# Tuning a minibinder against a Duncaniella DUF3408 protein

The target was a DUF3408 domain-containing protein from Duncaniella.

Target sequence: MKNDNPEMSVDAVQPPAEPQFSEETKRQYAAAFLTSFPVGERKSVQATAELVQTLKRVVNLIGNGTVTVGSFVQSIVESHILEHKVLIESLREASLRSDSNPSAMDALPHEAKVYQAKYLTGDCKVRTLKGIYMNRDLVNQIKRIVFDVNGEHPTCGSYLEAIVMEHLTVCEDLISEMVNDKHRKNKI

Starting binder: MNLKDLSGDELVLYFLKLFKNYVDEKQDYLMKNKGKFSKEEYKIQKSVIQQEFKKADKKKEKVEKRMQ

Predicted structure:
């Protein structure tokens, strides 16, 4: 007659979304990229209006009211240049020698040629531009890199855009989780 | 104007849109300026662009499935 099995309800319930990232990982990201710094002398770099709008969305959603677009971009670009300084210098040196030794660029390591293809290959496209203001010395460094490596191809804005878009796509899942955390916190 | 309603995955779709548009413009530049590149340079440029498209398409598919 009777058959009382204890059972778990497994109807239609999806597992809850679990965090992919530890709170320490989120704190480290925020410390590196979402921290406001004192602003010294500033210069602008012209970037696409679409990129600037997207950066405003990121800063407004996870920046806690204290981070500007300029500060966020500055942290991203500084981190990138530090990480790739050896590749950037080798590209600069080979380009400077290429007038007297046309094969200097061909002798570059493969990873330097890949870096150039990702970040320092020119385009001539006309776009709607907006200024991003950041530290003067960083802007001058960006201008020097572009000029020394490939003086007629990318603009400083194009180089900056490639760096920032790579960062956003590499960190996309982390940024997405941080945005969703913020929304969850605000609803309670 | 109401940024508070933008989900994390909706924001990621904006990242991927920007990224794919940029890569598409690099491909157009490469194709229109083939004569400015050595054979080796062109091959490396084309390979990088293809890798960037593949990564972006995979990321977009993952995000869109998550949003369904």
């Amino acid at each position: 007659m009777k058959n009382d099995n204890p059972e778990m309800s497994v109807d239609a319930v999806q597992p809850p979304a679990e965090p992919q990232f530890s709170e320490e990982t989120k704190r480290q990201y925020a410390a590196a990229f979402l921290t406001s710094f004192p602003v010294g002398e500033r210069k602008s770099v012209q970037a696409t209006a679409e990129l600037v709008q997207t950066l405003k969305r990121v800063v407004n959603l996870i920046g806690n009211g204290t981070v500007t677009v300029g500060s966020f971009v500055q942290s991203i670009v500084e981190s990138h240049i530090l990480e790739h300084k050896v590749l950037i210098e080798s590209l600069r040196e080979a380009s400077l020698r290429s007038d007297s030794n046309p094969s200097a660029m061909d002798a570059l390591p493969h990873e330097a040629k890949v870096y150039q293809a990702k970040y320092l290959t020119g385009d001539c496209k006309v776009r709607t531009l907006k200024g991003i203001y950041m530290n003067r010395d960083l802007v001058n460094q960006i201008k020097r890199i572009v000029f020394d490596v490939n003086g007629e191809h990318p603009t400083c804005g194009s180089y900056l855009e490639a760096i920032v878009m790579e960062h956003l796509t590499v960190c996309e899942d982390l940024i997405s989780e941080m945005v969703n955390d913020k929304h969850r916190k605000n609803k309670i | 104007m109401n940024l508070k309603d933008l989900s994390g995955d909706e924001l990621v779709l904006y990242f991927l849109k920007l990224f794919k548009n940029y890569v598409d413009e690099k491909q157009d530049y490469l194709m229109k300026n083939k004569g400015k590149f050595s054979k080796e340079e062109y091959k490396i440029q084309k390979s990088v662009i293809q890798q960037e498209f593949k990564k972006a398409d995979k990321k977009k598919e993952k995000v869109e499935k998550r949003m369904q």

Every structure and every change in binding described here came from prediction, not from measurement.

## The first helix and its leading loop

The first mutant, L11Y, replaced a leucine in the binder's first helix that lay against target R57 and V58. It ranked about level with the starting design, which remained the baseline, the best design so far. The tyrosine kept V58 and traded R57 for target L61 and I175, while binder D9 lost its hydrogen bonds to target S176. Gains and losses may have cancelled.

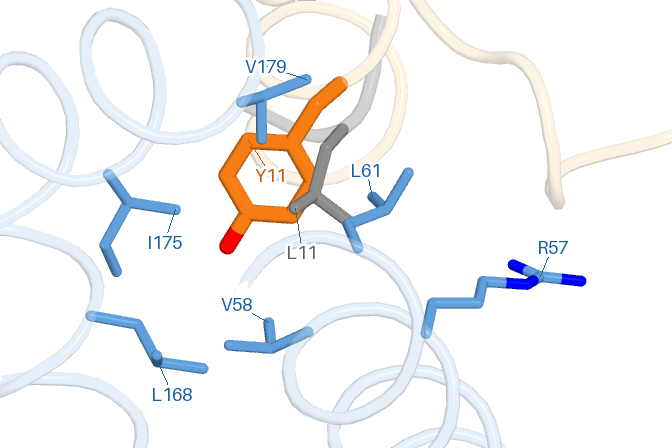
L11Y is shown with the old side chain gray, the new one orange and target residues, including R57, V58, L61 and I175, blue. Throughout, dashed lines are the polar contacts of just the one model drawn; the text goes by what most predictions agree on, which may be fewer bonds.

In L6W+L18F, two leucines became aromatic. L6, in the leading loop, had touched target R57 and L61, and L18, in the first helix, target E50, L51 and T54. The mutant ranked lower. W6 gave up L61, and F18 exchanged T54 for target M165. Either ring may have fitted poorly, but their effects could not be separated.

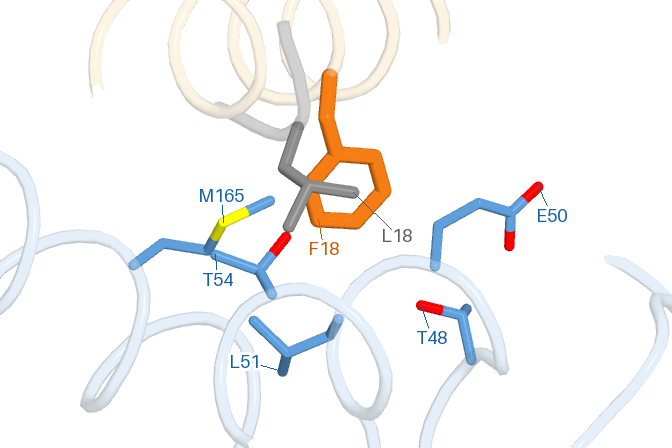
L18F is shown with target E50, L51, T54 and M165.

L11W put a still larger ring in place of the leucine beside target R57 and V58. The ranking hardly moved, and leucine stayed. The tryptophan covered target V58, L61, E172 and I175, while binder F15 lost V58, E172 and I175. It seemed mostly to take over its neighbor's surface.

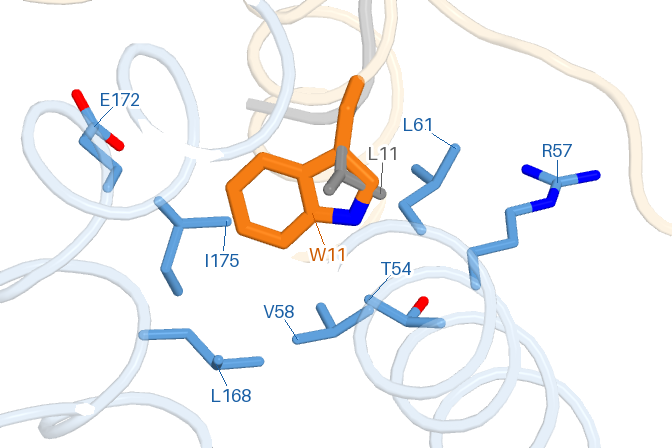
L11W is shown with target V58, L61, E172 and I175.

L18H+Q45N changed the leucine against target E50, L51 and T54, along with a second-helix glutamine that touched target A117 and hydrogen-bonded to T121. By the model, this mutant was more likely to bind, and it became the baseline. H18 lay against target E50, L51 and M165 and hydrogen-bonded to T54 and E161, whereas N45 kept only A117. Histidine offers both a flat ring and polar nitrogens, which plausibly suited this partly polar patch, although neither mutation was tested alone.

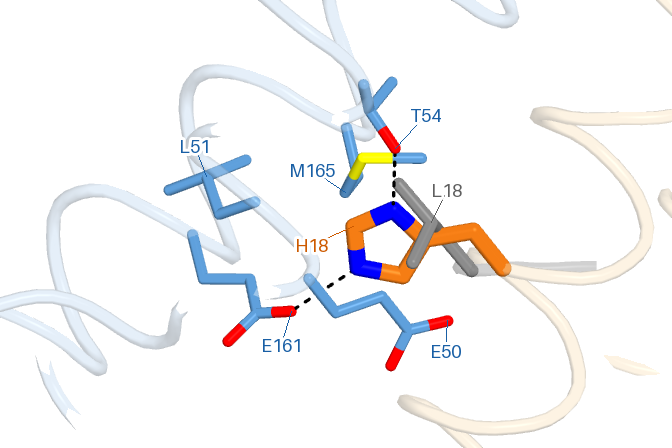
L18H is shown with target E50, L51, T54, E161 and M165.

S7T added a methyl group to a loop serine that only grazed target V179, N180 and H183. It made no real difference and was not kept. Threonine stayed just as peripheral, probably leaving the methyl little to contribute.

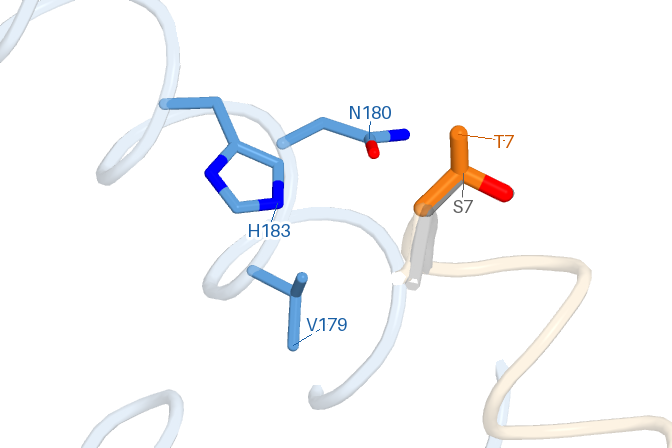
S7T is shown with target V179, N180 and H183.

## Contacts along both helices

V12T+N45L altered a first-helix valine resting on target E172 and the asparagine beside target A117. The pair ranked far lower. T12 still met E172, and L45 touched both A117 and target T121. Binder D9 lost its bonds to target S176, but L11Y had done that harmlessly, so the contacts did not explain so large a drop.

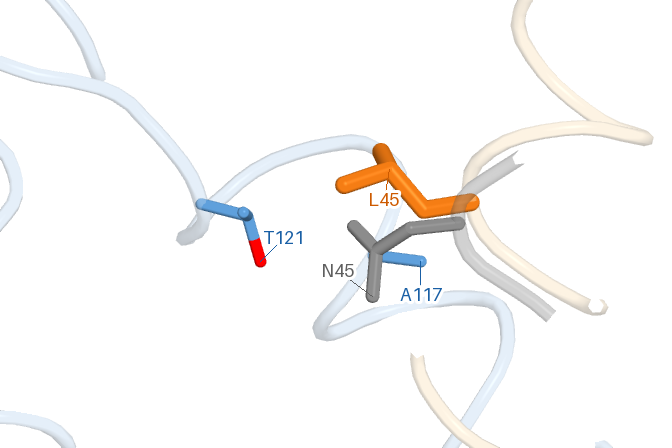
N45L is shown with target A117 and T121.

V48I lengthened a second-helix side chain that sat on target A117 and K118. The model rated it about as likely to bind as the baseline, which was retained. Isoleucine met target V114 instead, apparently swapping one small packing surface for another.

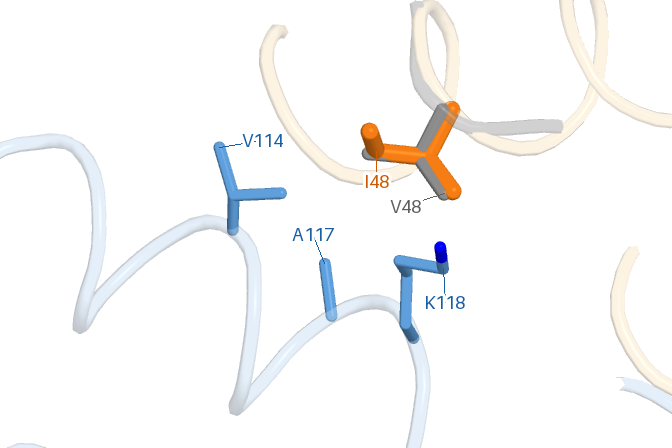
V48I is shown with target V114, A117 and K118.

V12H+V63R replaced two valines near target E172: V12 pressed against it, while V63, in the second helix, only brushed it. This mutant ranked lower. H12 added a hydrogen bond to E172, R63 found no lasting partner, and binder D9 and Y14 lost contact with target S176 and T54, respectively. Both polar replacements of V12 had now appeared in lower-ranked pairs, hinting that a small nonpolar residue fitted better.

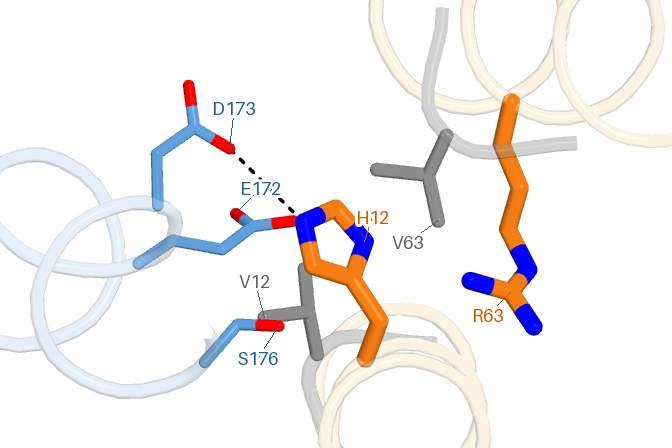
V12H+V63R is shown with target E172, D173 and S176.

Next came L11F+K59Y. In this baseline, L11 touched target V58 and L61, while K59, in the second helix, formed a salt bridge with target E172 and a hydrogen bond to the T169 backbone. Binding was predicted to be less likely. F11 added target R57 and I175, and Y59 lay against T169 and E172 without either polar bond. Since other rings had been tolerated at position 11, losing the lysine was the likelier cause.

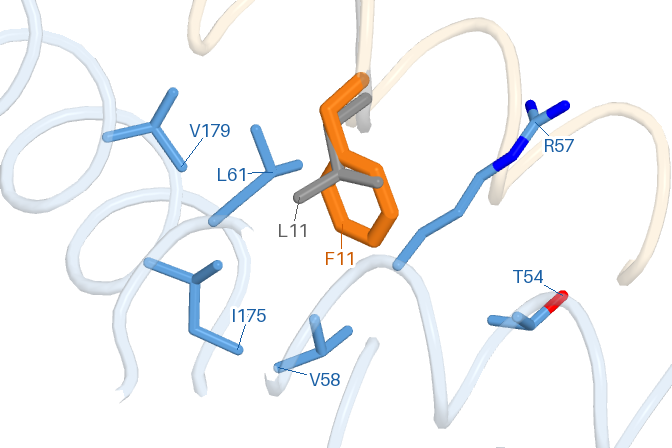
L11F is shown with target R57, V58, L61 and I175.

D9S+K26T shortened two first-helix residues. D9 had hydrogen-bonded to target S176 through both backbone and side chain, and K26 to the backbone of target K118. The mutant ranked far below the baseline. S9 kept only the backbone bond, T26 merely rested on target G122, and binder H18 lost its bond to target T54. Threonine was probably too short to replace lysine's reach, though the D9 change may also have mattered.

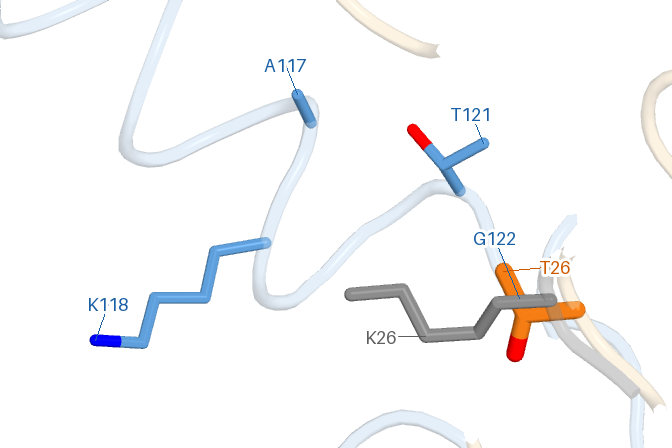
K26T is shown with target A117, K118, T121 and G122.

## The leading loop and the helical face

L6M changed the loop leucine that touched target L61 and made a backbone hydrogen bond to target H183. Its rank was essentially unchanged, so the baseline stood. Methionine preserved both contacts, as might be expected of a similarly sized hydrophobic residue.

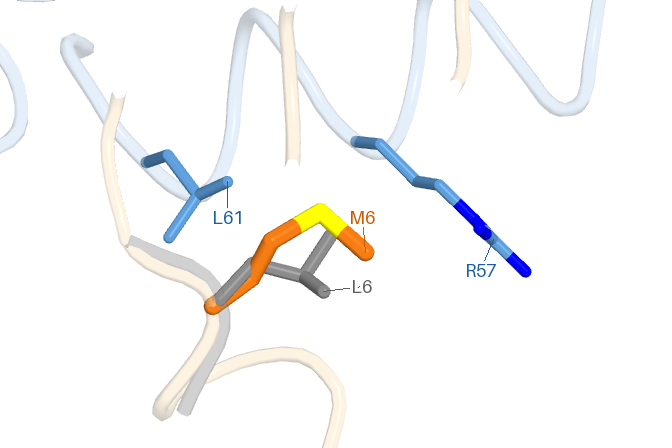
L6M is shown with target R57 and L61.

D9V+H18Y replaced the aspartate bonded to target S176 and the histidine bonded to target T54 and E161. The model judged this mutant less likely to bind. V9 scarcely reached S176, and Y18 kept a hydrogen bond to E161 but only leaned on T54. The larger ring may have been unable to satisfy both partners, but valine's share of the loss was unknown.

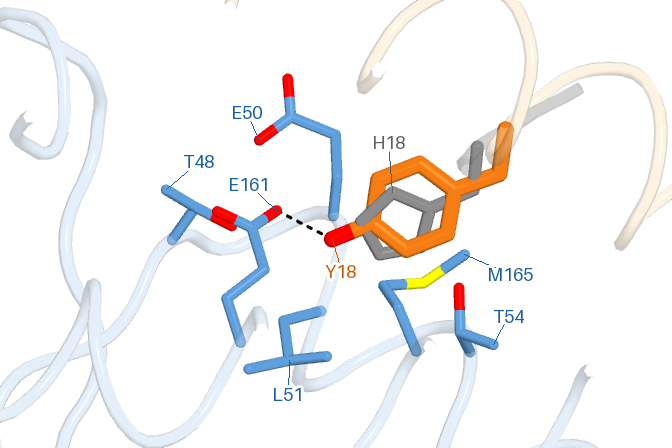
H18Y is shown with target E50, L51, T54, E161 and M165.

Y14F+Y22W exchanged two first-helix tyrosines, Y14 against target T54 and R57, and Y22 against target E161 and A162. It ranked lower. F14 added target Q53, W22 moved from E161 to target M165, and binder H18 again lost its bond to T54. The bulkier tryptophan, one turn from H18, may have disturbed that site, although the missing hydroxyl at position 14 could not be excluded.

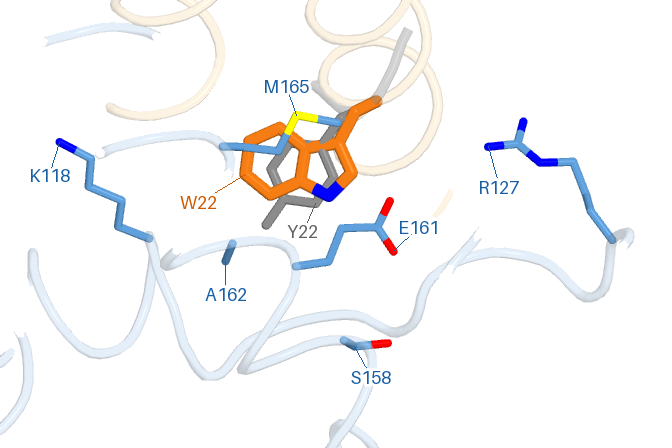
Y22W is shown with target E161, A162 and M165.

L3N made a polar residue of a loop leucine that rested on target R57. The mutant ranked about even and was not carried forward. Asparagine had no persistent target contact, suggesting that the leucine's packing had contributed little.

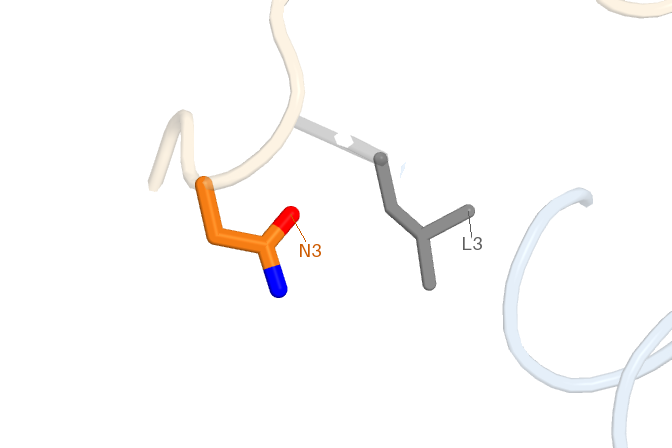
L3N is shown with the old binder laid onto the new pose and no target residue near enough to draw.

D9T+K62R changed the aspartate at target S176 and a second-helix lysine salt-bridged to target D173. Predicted binding was much the same, and neither mutation was kept. T9 made only glancing contact with S176, but the backbone of binder G8 bonded to it, and R62 bridged both target E172 and D173. Either the aspartate was dispensable or these gains made up for it.

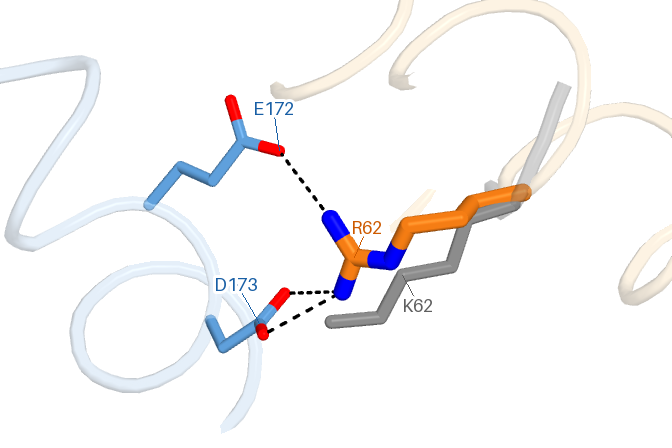
K62R is shown with target E172 and D173.

L6F returned to the loop leucine beside target L61 and H183. It ranked alongside the baseline, which stayed in place. Phenylalanine kept both contacts and added target R57, so extra packing here appeared to be worth little.

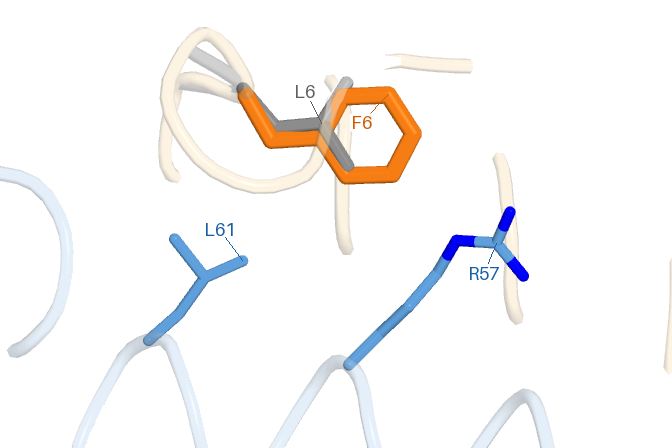
L6F is shown with target R57 and L61.

E25R reversed the charge of a first-helix glutamate that formed a salt bridge with target R127. The mutant ranked higher and became the baseline. R25 formed salt bridges with target D123 and E161, lay against C124 and V126, and shared a backbone-to-backbone hydrogen bond with C124. Elsewhere, binder N21 gained a hydrogen bond to target E50, and binder K36 a salt bridge with target E152. This lone mutation accounted for the gain, probably because arginine's long, positive side chain could engage both acids while packing along the target loop.

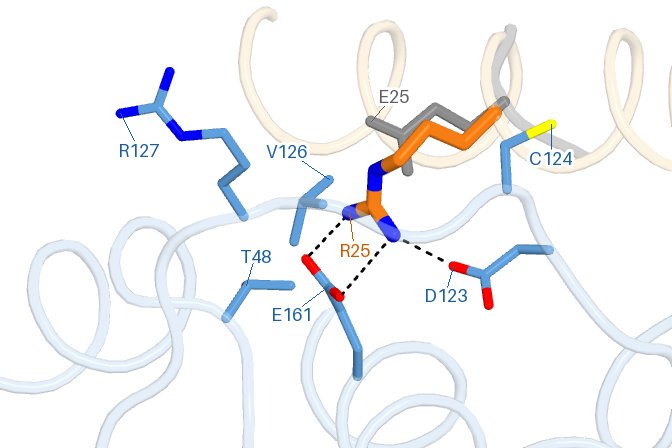
E25R is shown with target D123, C124, V126, R127 and E161.

## The whole interface

The best design carried L18H+E25R+Q45N. It ranked far higher than the start, and its interface was predicted with confidence.

Final binder: MNLKDLSGDELVLYFLKHFKNYVDRKQDYLMKNKGKFSKEEYKINKSVIQQEFKKADKKKEKVEKRMQ

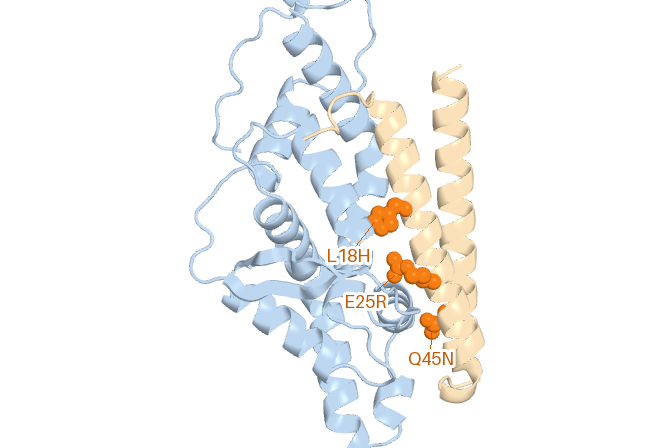
The final complex is shown with the target pale blue, the binder pale orange and the side chains that differ from the start as orange spheres.

The predictions favored a first helix that mixed packing with well-placed polar groups. Binder L11, V12, Y14, F15, F19 and Y22 covered the target helices around T54 to L61 and E161 to S176. The clearest preference was for arginine at position 25, facing target D123 and E161. Histidine at 18, bonded to target T54 and E161, was favored in combination with asparagine at 45. Long, positive side chains also looked worth keeping: K26 for the target backbone at A117 and K118, and K59, K62 and R66 for target E172 and D173.

Extra bulk at binder positions 6, 11 and 48 brought no predicted gain, and loop positions 3 and 7 tolerated the changes tried. The changes to avoid all came from double mutants, so each remained only a suspect: large rings at 18, tryptophan at 22, polar residues at 12, leucine at 45, and loss of the lysine at 26 or 59.